# Antibody Fv designs against a DUF3489 domain

The target was a DUF3489 domain-containing protein from Pseudomonadota.

Target sequence: ASPNRETKHDKVLAMLRSKQGATIAAMMKTTGWQQHSVRGFLTGVVRKRLKLDLTSEKPGKDRIYRIKVTRPLAAKT

Starting Fv, numbered sequentially along each chain: VH: EVQLQQSGAEVVRSGASVKLSCTASGFTFDDTEIHWVKQRPEKGLEWIGWIDDDGNTIYVPKFQGKATMTADTSSNTAYLQLSSLTSEDTAVYYCNAWDFSDLEEFHYWGQGTLVTVSA VL: DIVMTQSQKFMSTSVGDRVSITCKASQNVDIFLAWYQQKPGQSPKLMIYSAENRATGVPDRFTGSGSGTDFTLTISNMQSEDLADYFCQQTFSSPLTFGAGTKLELK

This is the structural model for those sequences.
């Protein structure tokens, strides 16, 4: 058995948590998934099932996705 | 208030071509894939392919040369052209938008367009 | 092509019943499966995406489950408006194939 084998889900989550984040194309290359599967994982698993704070920005031509550290609500006032 | 409005029913001769349209209201085609689906009662639902907001397309091999998908982002309209029509092309054709904008996921369906191919 | 098999073509049921519709993929599709409801003369309506997520506006009595090759749509406390055809679709690999459907009928 290989109890430490990293799943495709784990690989995508690690990319999203990294400083550089991830593009759709990069996540497709890492997983072998098609575009709509990557998008469905982001919406259905990362946001909905895991309830992580997924964000995106488009600093150039490619949109970059990241998981943000959620700030406590009471921190600002 | 979100709608996909498809063009009206068509009766066309065998050997002709037809171009079906699908217009979005209440959303735009950003981060959207427009899928086309053929439905016949005895054959169920058949996926034709998709076109995305960058104009990339994927077709199922049996529809290569039969179907041509295009989109006009200025009018929020996607098109499916069917060529060299035969009786096997008689069906209802749906557009089906997979909208991923704002990190949400919605699948909107148009009302379908009946295409009837006459001899 | 990945074949999606819905072994039950028809199911007789009654209001208030718990109904389970199954869908089996010929290959591993991970979590990438959708469920659609279709009533006569209407277009399909998305019920479940990514195996278990209810689409907006879908009642809590609809639950999706499964991963890999075996998937289930469960309707608890079945209502008369739930009488329809139900189709699964694998959303993993082109062509994005559909099951043949399961029609719920009132007993």
């Amino acid at each position: 058995a290989s109890p430490n084998r990293e799943t495709k889900h784990d690989k995508v989550l690690a990319m999203l948590r990294s400083k550089q984040g991830a593009t759709i194309a990069a996540m497709m290359k890492t997983t072998g998934w098609q575009q709509h599967s990557v998008r469905g994982f982001l919406t259905g698993v990362v946001r909905k099932r895991l309830k992580l704070d997924l964000t995106s920005e488009k600093p150039g031509k490619d949109r970059i996705y990241r998981i943000k550290v959620t700030r406590p609500l009471a921190a600002k006032t | 208030e979100v709608q996909l409005q498809q063009s009206g029913a068509e009766v066309v001769r065998s050997g002709a071509s037809v171009k079906l349209s699908c217009t979005a209201s209440g959303f735009t085609f950003d981060d959207t894939e427009i899928h086309w689906v053929k439905q016949r009662p005895e054959k169920g639902l058949e996926w034709i392919g998709w076109i995305d907001d960058d104009g990339n397309t994927i077709y199922v091999p049996k529809f290569q040369g039969k179907a041509t998908m295009t989109a006009d982002t200025s009018s929020n309209t996607a098109y499916l052209q069917l060529s060299s029509l035969t009786s096997e092309d008689t069906a209802v054709y749906y557009c089906n938008a997979w909208d991923f904008s704002d990190l949400e996921e919605f699948h909107y369906w148009g009302q379908g367009t009946l295409v009837t191919v006459s001899a | 092509d990945i074949v999606m098999t819905q072994s039950q073509k028809f199911m007789s049921t009654s209001v208030g019943d718990r109904v389970s519709i199954t869908c089996k993929a010929s290959q591993n599709v991970d979590i990438f499966l959708a469920w659609y409801q279709q009533k006569p003369g209407q277009s399909p309506k998305l019920m479940i995406y990514s195996a278990e997520n209810r689409a907006t506006g879908v009642p809590d009595r609809f639950t999706g489950s499964g991963s890999g090759t075996d998937f289930t749509l469960t309707i608890s406390n079945m209502q008369s408006e739930d009488l329809a055809d139900y189709f699964c679709q694998q959303t993993f690999s082109s062509p994005l194939t559909f099951g043949a459907g399961t029609k719920l009928e009132l007993k």

All structures and binding outcomes here were computed, and none was measured.

## Heavy p.Glu104Gln

This CDR-H3 swap left predicted binding about level with the start, which remained the running best. Glutamate had formed a salt bridge with target Arg47, whereas neutral glutamine only grazed Arg47 and Thr43. New contacts elsewhere, including a salt bridge from heavy Asp53 to target Arg39, may have compensated.

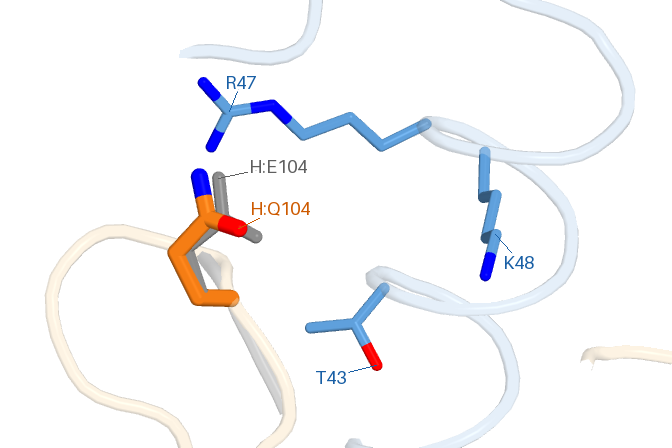
Heavy p.Glu104Gln with target Thr43, Arg47 and Lys48, showing the old side chain in gray, the new in orange and the target in blue. These views use one predicted model apiece and draw its polar contacts as dashes; the description keeps to bonds found in a majority of the models.

## Light p.Asn53Pro

The design was expected to be a stronger binder and became the running best. In CDR-L2, asparagine had touched target Gly44 and hydrogen-bonded to its backbone. Proline gave up that bond but packed against both Gly44 and Lys48. Its rigid ring may have steadied the loop against this helix.

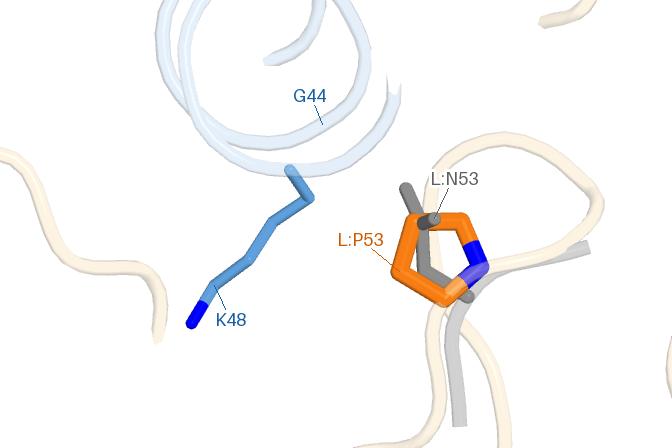
Light p.Asn53Pro with target Gly44 and Lys48.

## Heavy p.Phe100Trp

By the model, this design was about as likely to bind as the running best, and it was not kept. Phenylalanine in CDR-H3 had rested on target Arg39, and the larger tryptophan also covered Gly40 and Thr43. Heavy Glu105 lost its hold on Thr43, perhaps cancelling the gain.

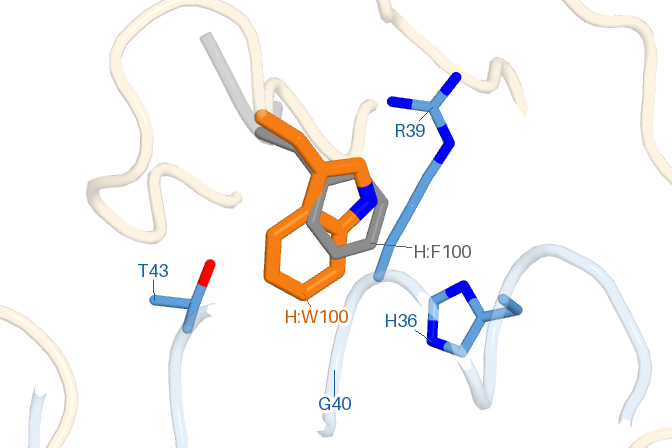
Heavy p.Phe100Trp with target His36, Arg39, Gly40 and Thr43.

## Light p.Ser50Ile

Expected binding hardly moved, so serine stayed. This CDR-L2 residue had hydrogen-bonded to the backbone of target Gly40 and touched Gly44. Isoleucine packed on both glycines, apparently an even trade for the bond.

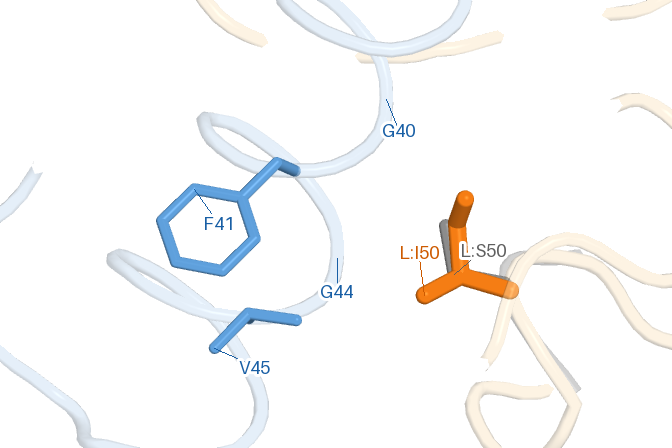
Light p.Ser50Ile with target Gly40, Phe41, Gly44 and Val45.

## Light p.Asp30Met

Methionine at this CDR-L1 position gave a weaker predicted binder and was dropped. Aspartate had both packed on and hydrogen-bonded to target His9. Methionine kept the packing and reached Trp33, but lost the bond, which suggested that a polar partner for His9 was worth more than added nonpolar surface.

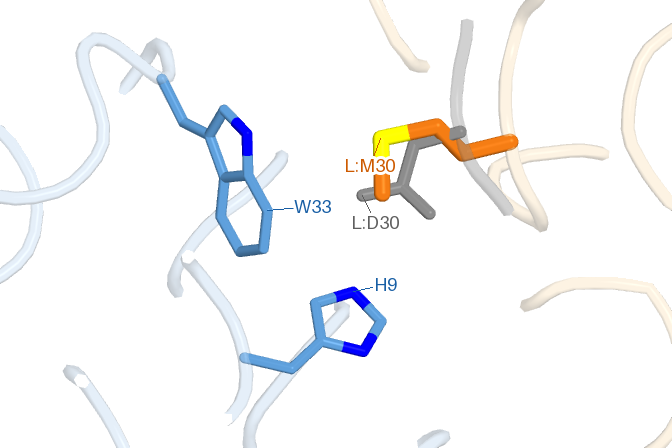
Light p.Asp30Met with target His9 and Trp33.

## Heavy p.Phe100Glu

The model made this design far less likely to bind than the running best. Like phenylalanine, glutamate packed on target Arg39, but it formed no salt bridge there, adding instead a backbone hydrogen bond with target Tyr65. Heavy Asp31 also lost its bridge to Arg39, although heavy Glu33 gained one. Since tryptophan was tolerated, the position probably needed an aromatic face more than another negative charge.

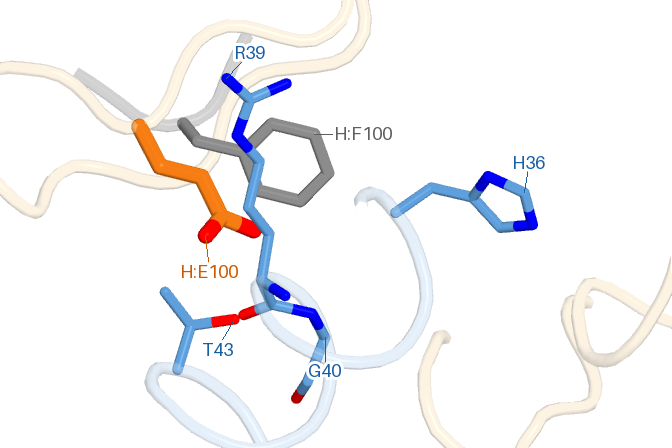
Heavy p.Phe100Glu with target His36, Arg39, Gly40 and Thr43.

## Light p.Ser93Arg

This design was expected to bind much as the running best did, and was set aside. Serine in CDR-L3 had only brushed target Gln34, and arginine merely skimmed Gln34 and His36, so the longer side chain seemed to find no useful partner.

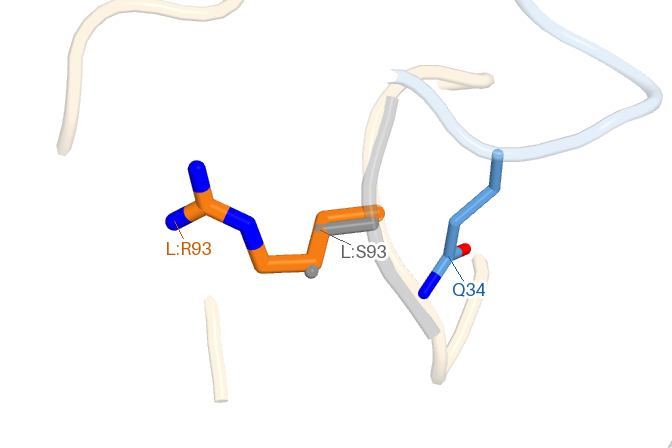
Light p.Ser93Arg with target Gln34.

## Light p.Leu96Glu

A weaker binder was predicted, and leucine was retained. It had packed against target His36 from CDR-L3, while glutamate hydrogen-bonded to His36 and Gln34 and packed on Gln34. Meanwhile, heavy Asp31 lost its salt bridges to target Arg39 and Arg63. The new bonds may not have repaid the cost of placing a charge in a nonpolar spot.

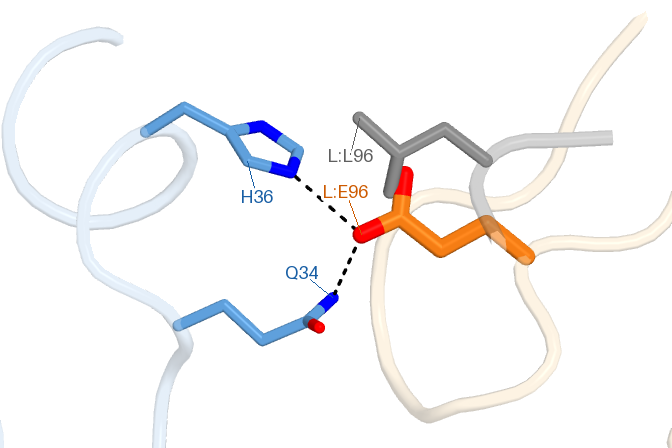
Light p.Leu96Glu with target Gln34 and His36.

## Heavy p.Glu33Met

This CDR-H1 swap left the design much less likely to bind, by the model, and was rejected. Glutamate had hydrogen-bonded to target Gln35 and packed on His36. With methionine the complex could not be placed reliably, so its contacts were unknown. Losing the carboxylate was a plausible cause.

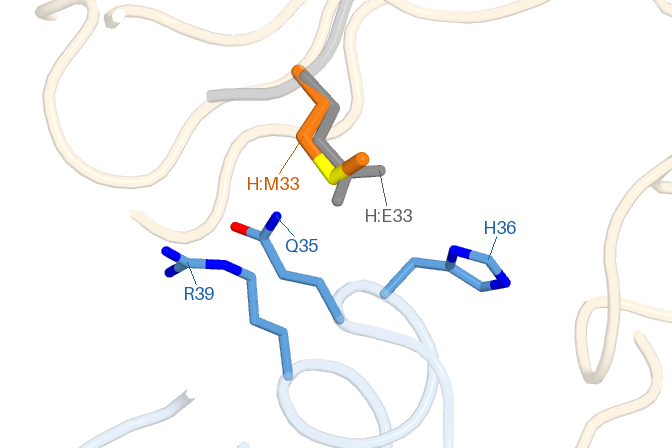
Heavy p.Glu33Met with target Gln35, His36 and Arg39.

## Light p.Phe32Leu

The design was expected to be a far weaker binder than the running best. Phenylalanine in CDR-L1 had lain against target Trp33, Ser37 and Phe41, but leucine reached only Ser37. A smaller aliphatic side chain apparently could not fill this aromatic patch.

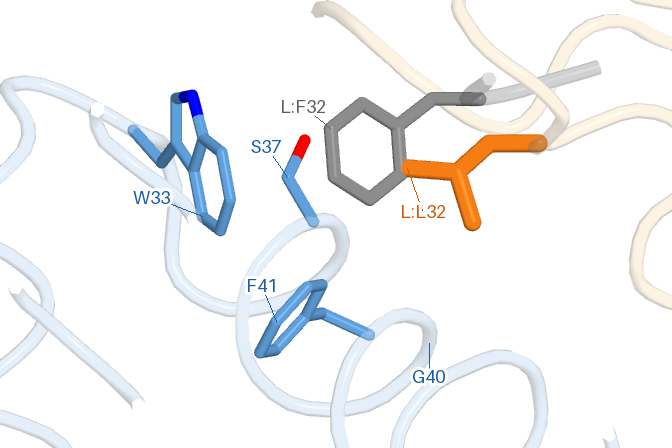
Light p.Phe32Leu with target Trp33, Ser37, Gly40 and Phe41.

## Light p.Phe32His

Histidine also made binding much less likely in the model, so phenylalanine stayed. The smaller, polar ring still packed on target Trp33 and Ser37 and added a hydrogen bond to Trp33, yet it missed Phe41. Leucine had missed it too, pointing to a need for a ring large enough to span the patch.

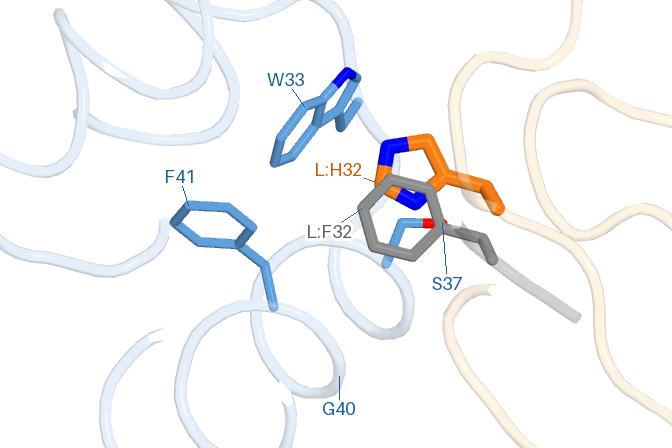
Light p.Phe32His with target Trp33, Ser37, Gly40 and Phe41.

## Light p.Thr91Ser

Predicted binding was essentially unchanged, and the swap was not carried forward. Threonine in CDR-L3 had made a backbone hydrogen bond with target Ser37. Serine kept it and added one with His36, while light Phe92 lost its own bond to Ser37. With the backbone doing the work, the methyl group probably mattered little.

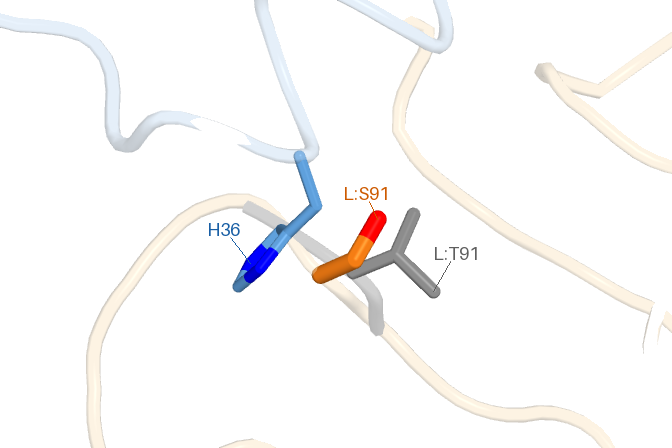
Light p.Thr91Ser with target His36.

## Light p.Ser94Lys

Here the model expected a much weaker binder, and the running best stood. Serine in CDR-L3 had formed a backbone hydrogen bond with target Gln34, whereas lysine only packed against it. Heavy Asp52 also lost its bond to target Gln35. The long, charged side chain may have displaced the loop.

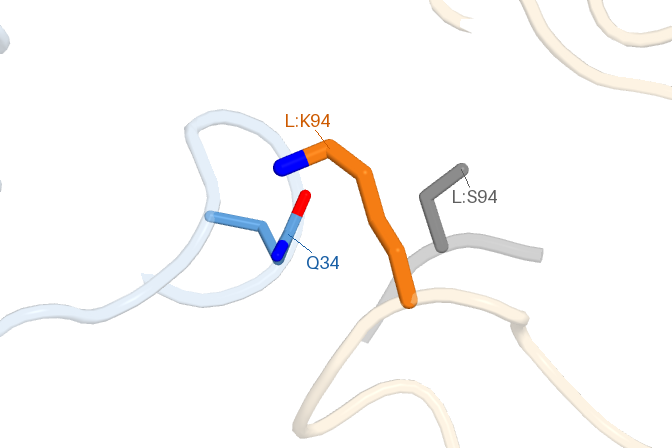
Light p.Ser94Lys with target Gln34.

## Light p.Tyr49Leu

This framework swap was discarded as far less likely to bind, by the model. Tyrosine had covered target Thr43 and Gly44, but leucine touched only Thr43, and heavy Glu104 lost its salt bridges to target Arg47 and Lys48. A flat ring probably suited the helix surface that glycine left exposed.

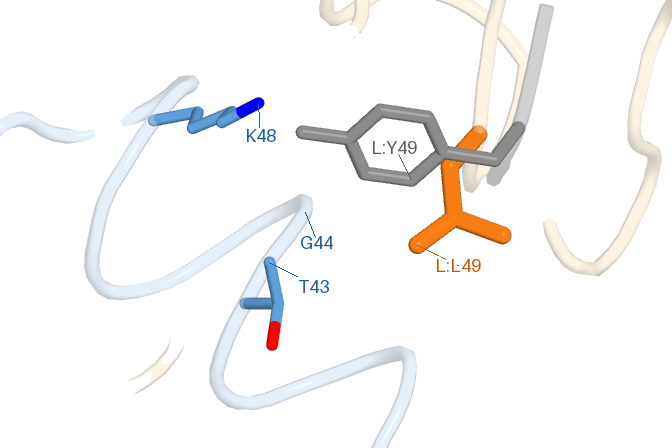
Light p.Tyr49Leu with target Thr43, Gly44 and Lys48.

## Light p.Ser50Leu

Leucine was expected to make a weaker binder and was not adopted. Like isoleucine, it traded serine's hydrogen bond to target Gly40 for packing on Gly40 and Gly44, so that trade alone could not explain the decline. Its different branching may have shifted the pose, as heavy Glu104 and Glu105 lost polar contacts with the same target helix.

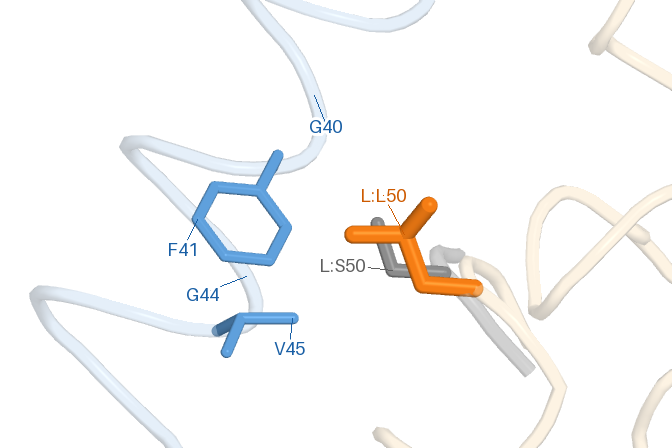
Light p.Ser50Leu with target Gly40, Phe41, Gly44 and Val45.

## Heavy p.Leu103Val

By the model, this design was more likely to bind, and it became the running best. Leucine in CDR-H3 had packed on target Arg47, Leu54, Thr55 and Tyr65, with a backbone hydrogen bond to Arg47. Valine only grazed Lys48, so its own contacts did not explain the gain.

The shorter side chain may have let the interface resettle. Heavy Asp31 gained a hydrogen bond to target Tyr65, and heavy Glu33 bonded to target His36 and packed on Arg39. Heavy Glu104 lost its salt bridges and heavy Glu105 its bond to target Thr43, suggesting that neither was essential.

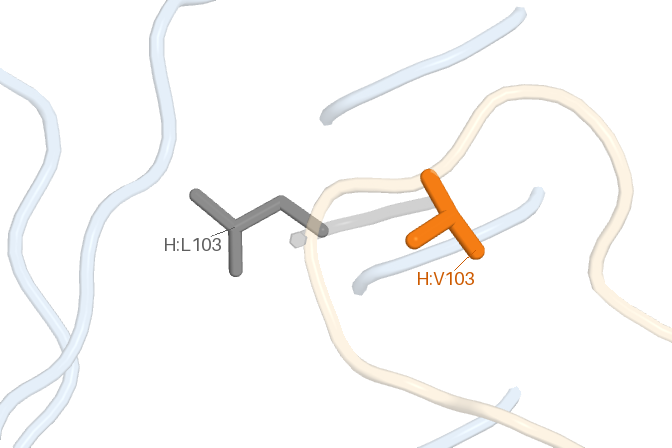
Heavy p.Leu103Val with the old binder laid onto the new pose and no target residue close enough to draw.

## The resulting design and what the target favored

The best design overall carried light p.Asn53Pro + heavy p.Leu103Val. It was expected to be a far stronger binder than the start, with moderate confidence in the modelled interface.

Final Fv: VH: EVQLQQSGAEVVRSGASVKLSCTASGFTFDDTEIHWVKQRPEKGLEWIGWIDDDGNTIYVPKFQGKATMTADTSSNTAYLQLSSLTSEDTAVYYCNAWDFSDVEEFHYWGQGTLVTVSA VL: DIVMTQSQKFMSTSVGDRVSITCKASQNVDIFLAWYQQKPGQSPKLMIYSAEPRATGVPDRFTGSGSGTDFTLTISNMQSEDLADYFCQQTFSSPLTFGAGTKLELK

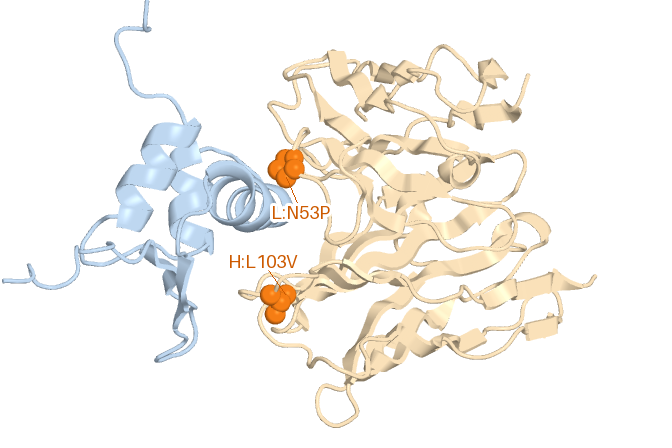
The whole final complex, with the target in pale blue, the binder in pale orange and the changed side chains as orange spheres.

The predictions favored aromatic side chains at light Phe32, against target Trp33 and Phe41, at light Tyr49, on the helix around target Gly40, and at heavy position 100, where phenylalanine or tryptophan covered target Arg39. They preferred acidic side chains at heavy Glu33, facing target Gln35, His36 and Arg39, and at light Asp30, facing target His9. Nonpolar light Leu96 suited target His36, and small light Ser94 suited target Gln34. Proline was favored at light position 53, beside target Lys48, and valine over leucine at heavy position 103.

Light positions 91 and 93 and heavy position 104 tolerated the swaps tried, while light position 50 accepted isoleucine but fared worse with leucine. The predictions argued against shrinking the key aromatic side chains, replacing heavy Glu33 or light Asp30 with methionine, and introducing the tested charges at heavy position 100 or light positions 94 and 96.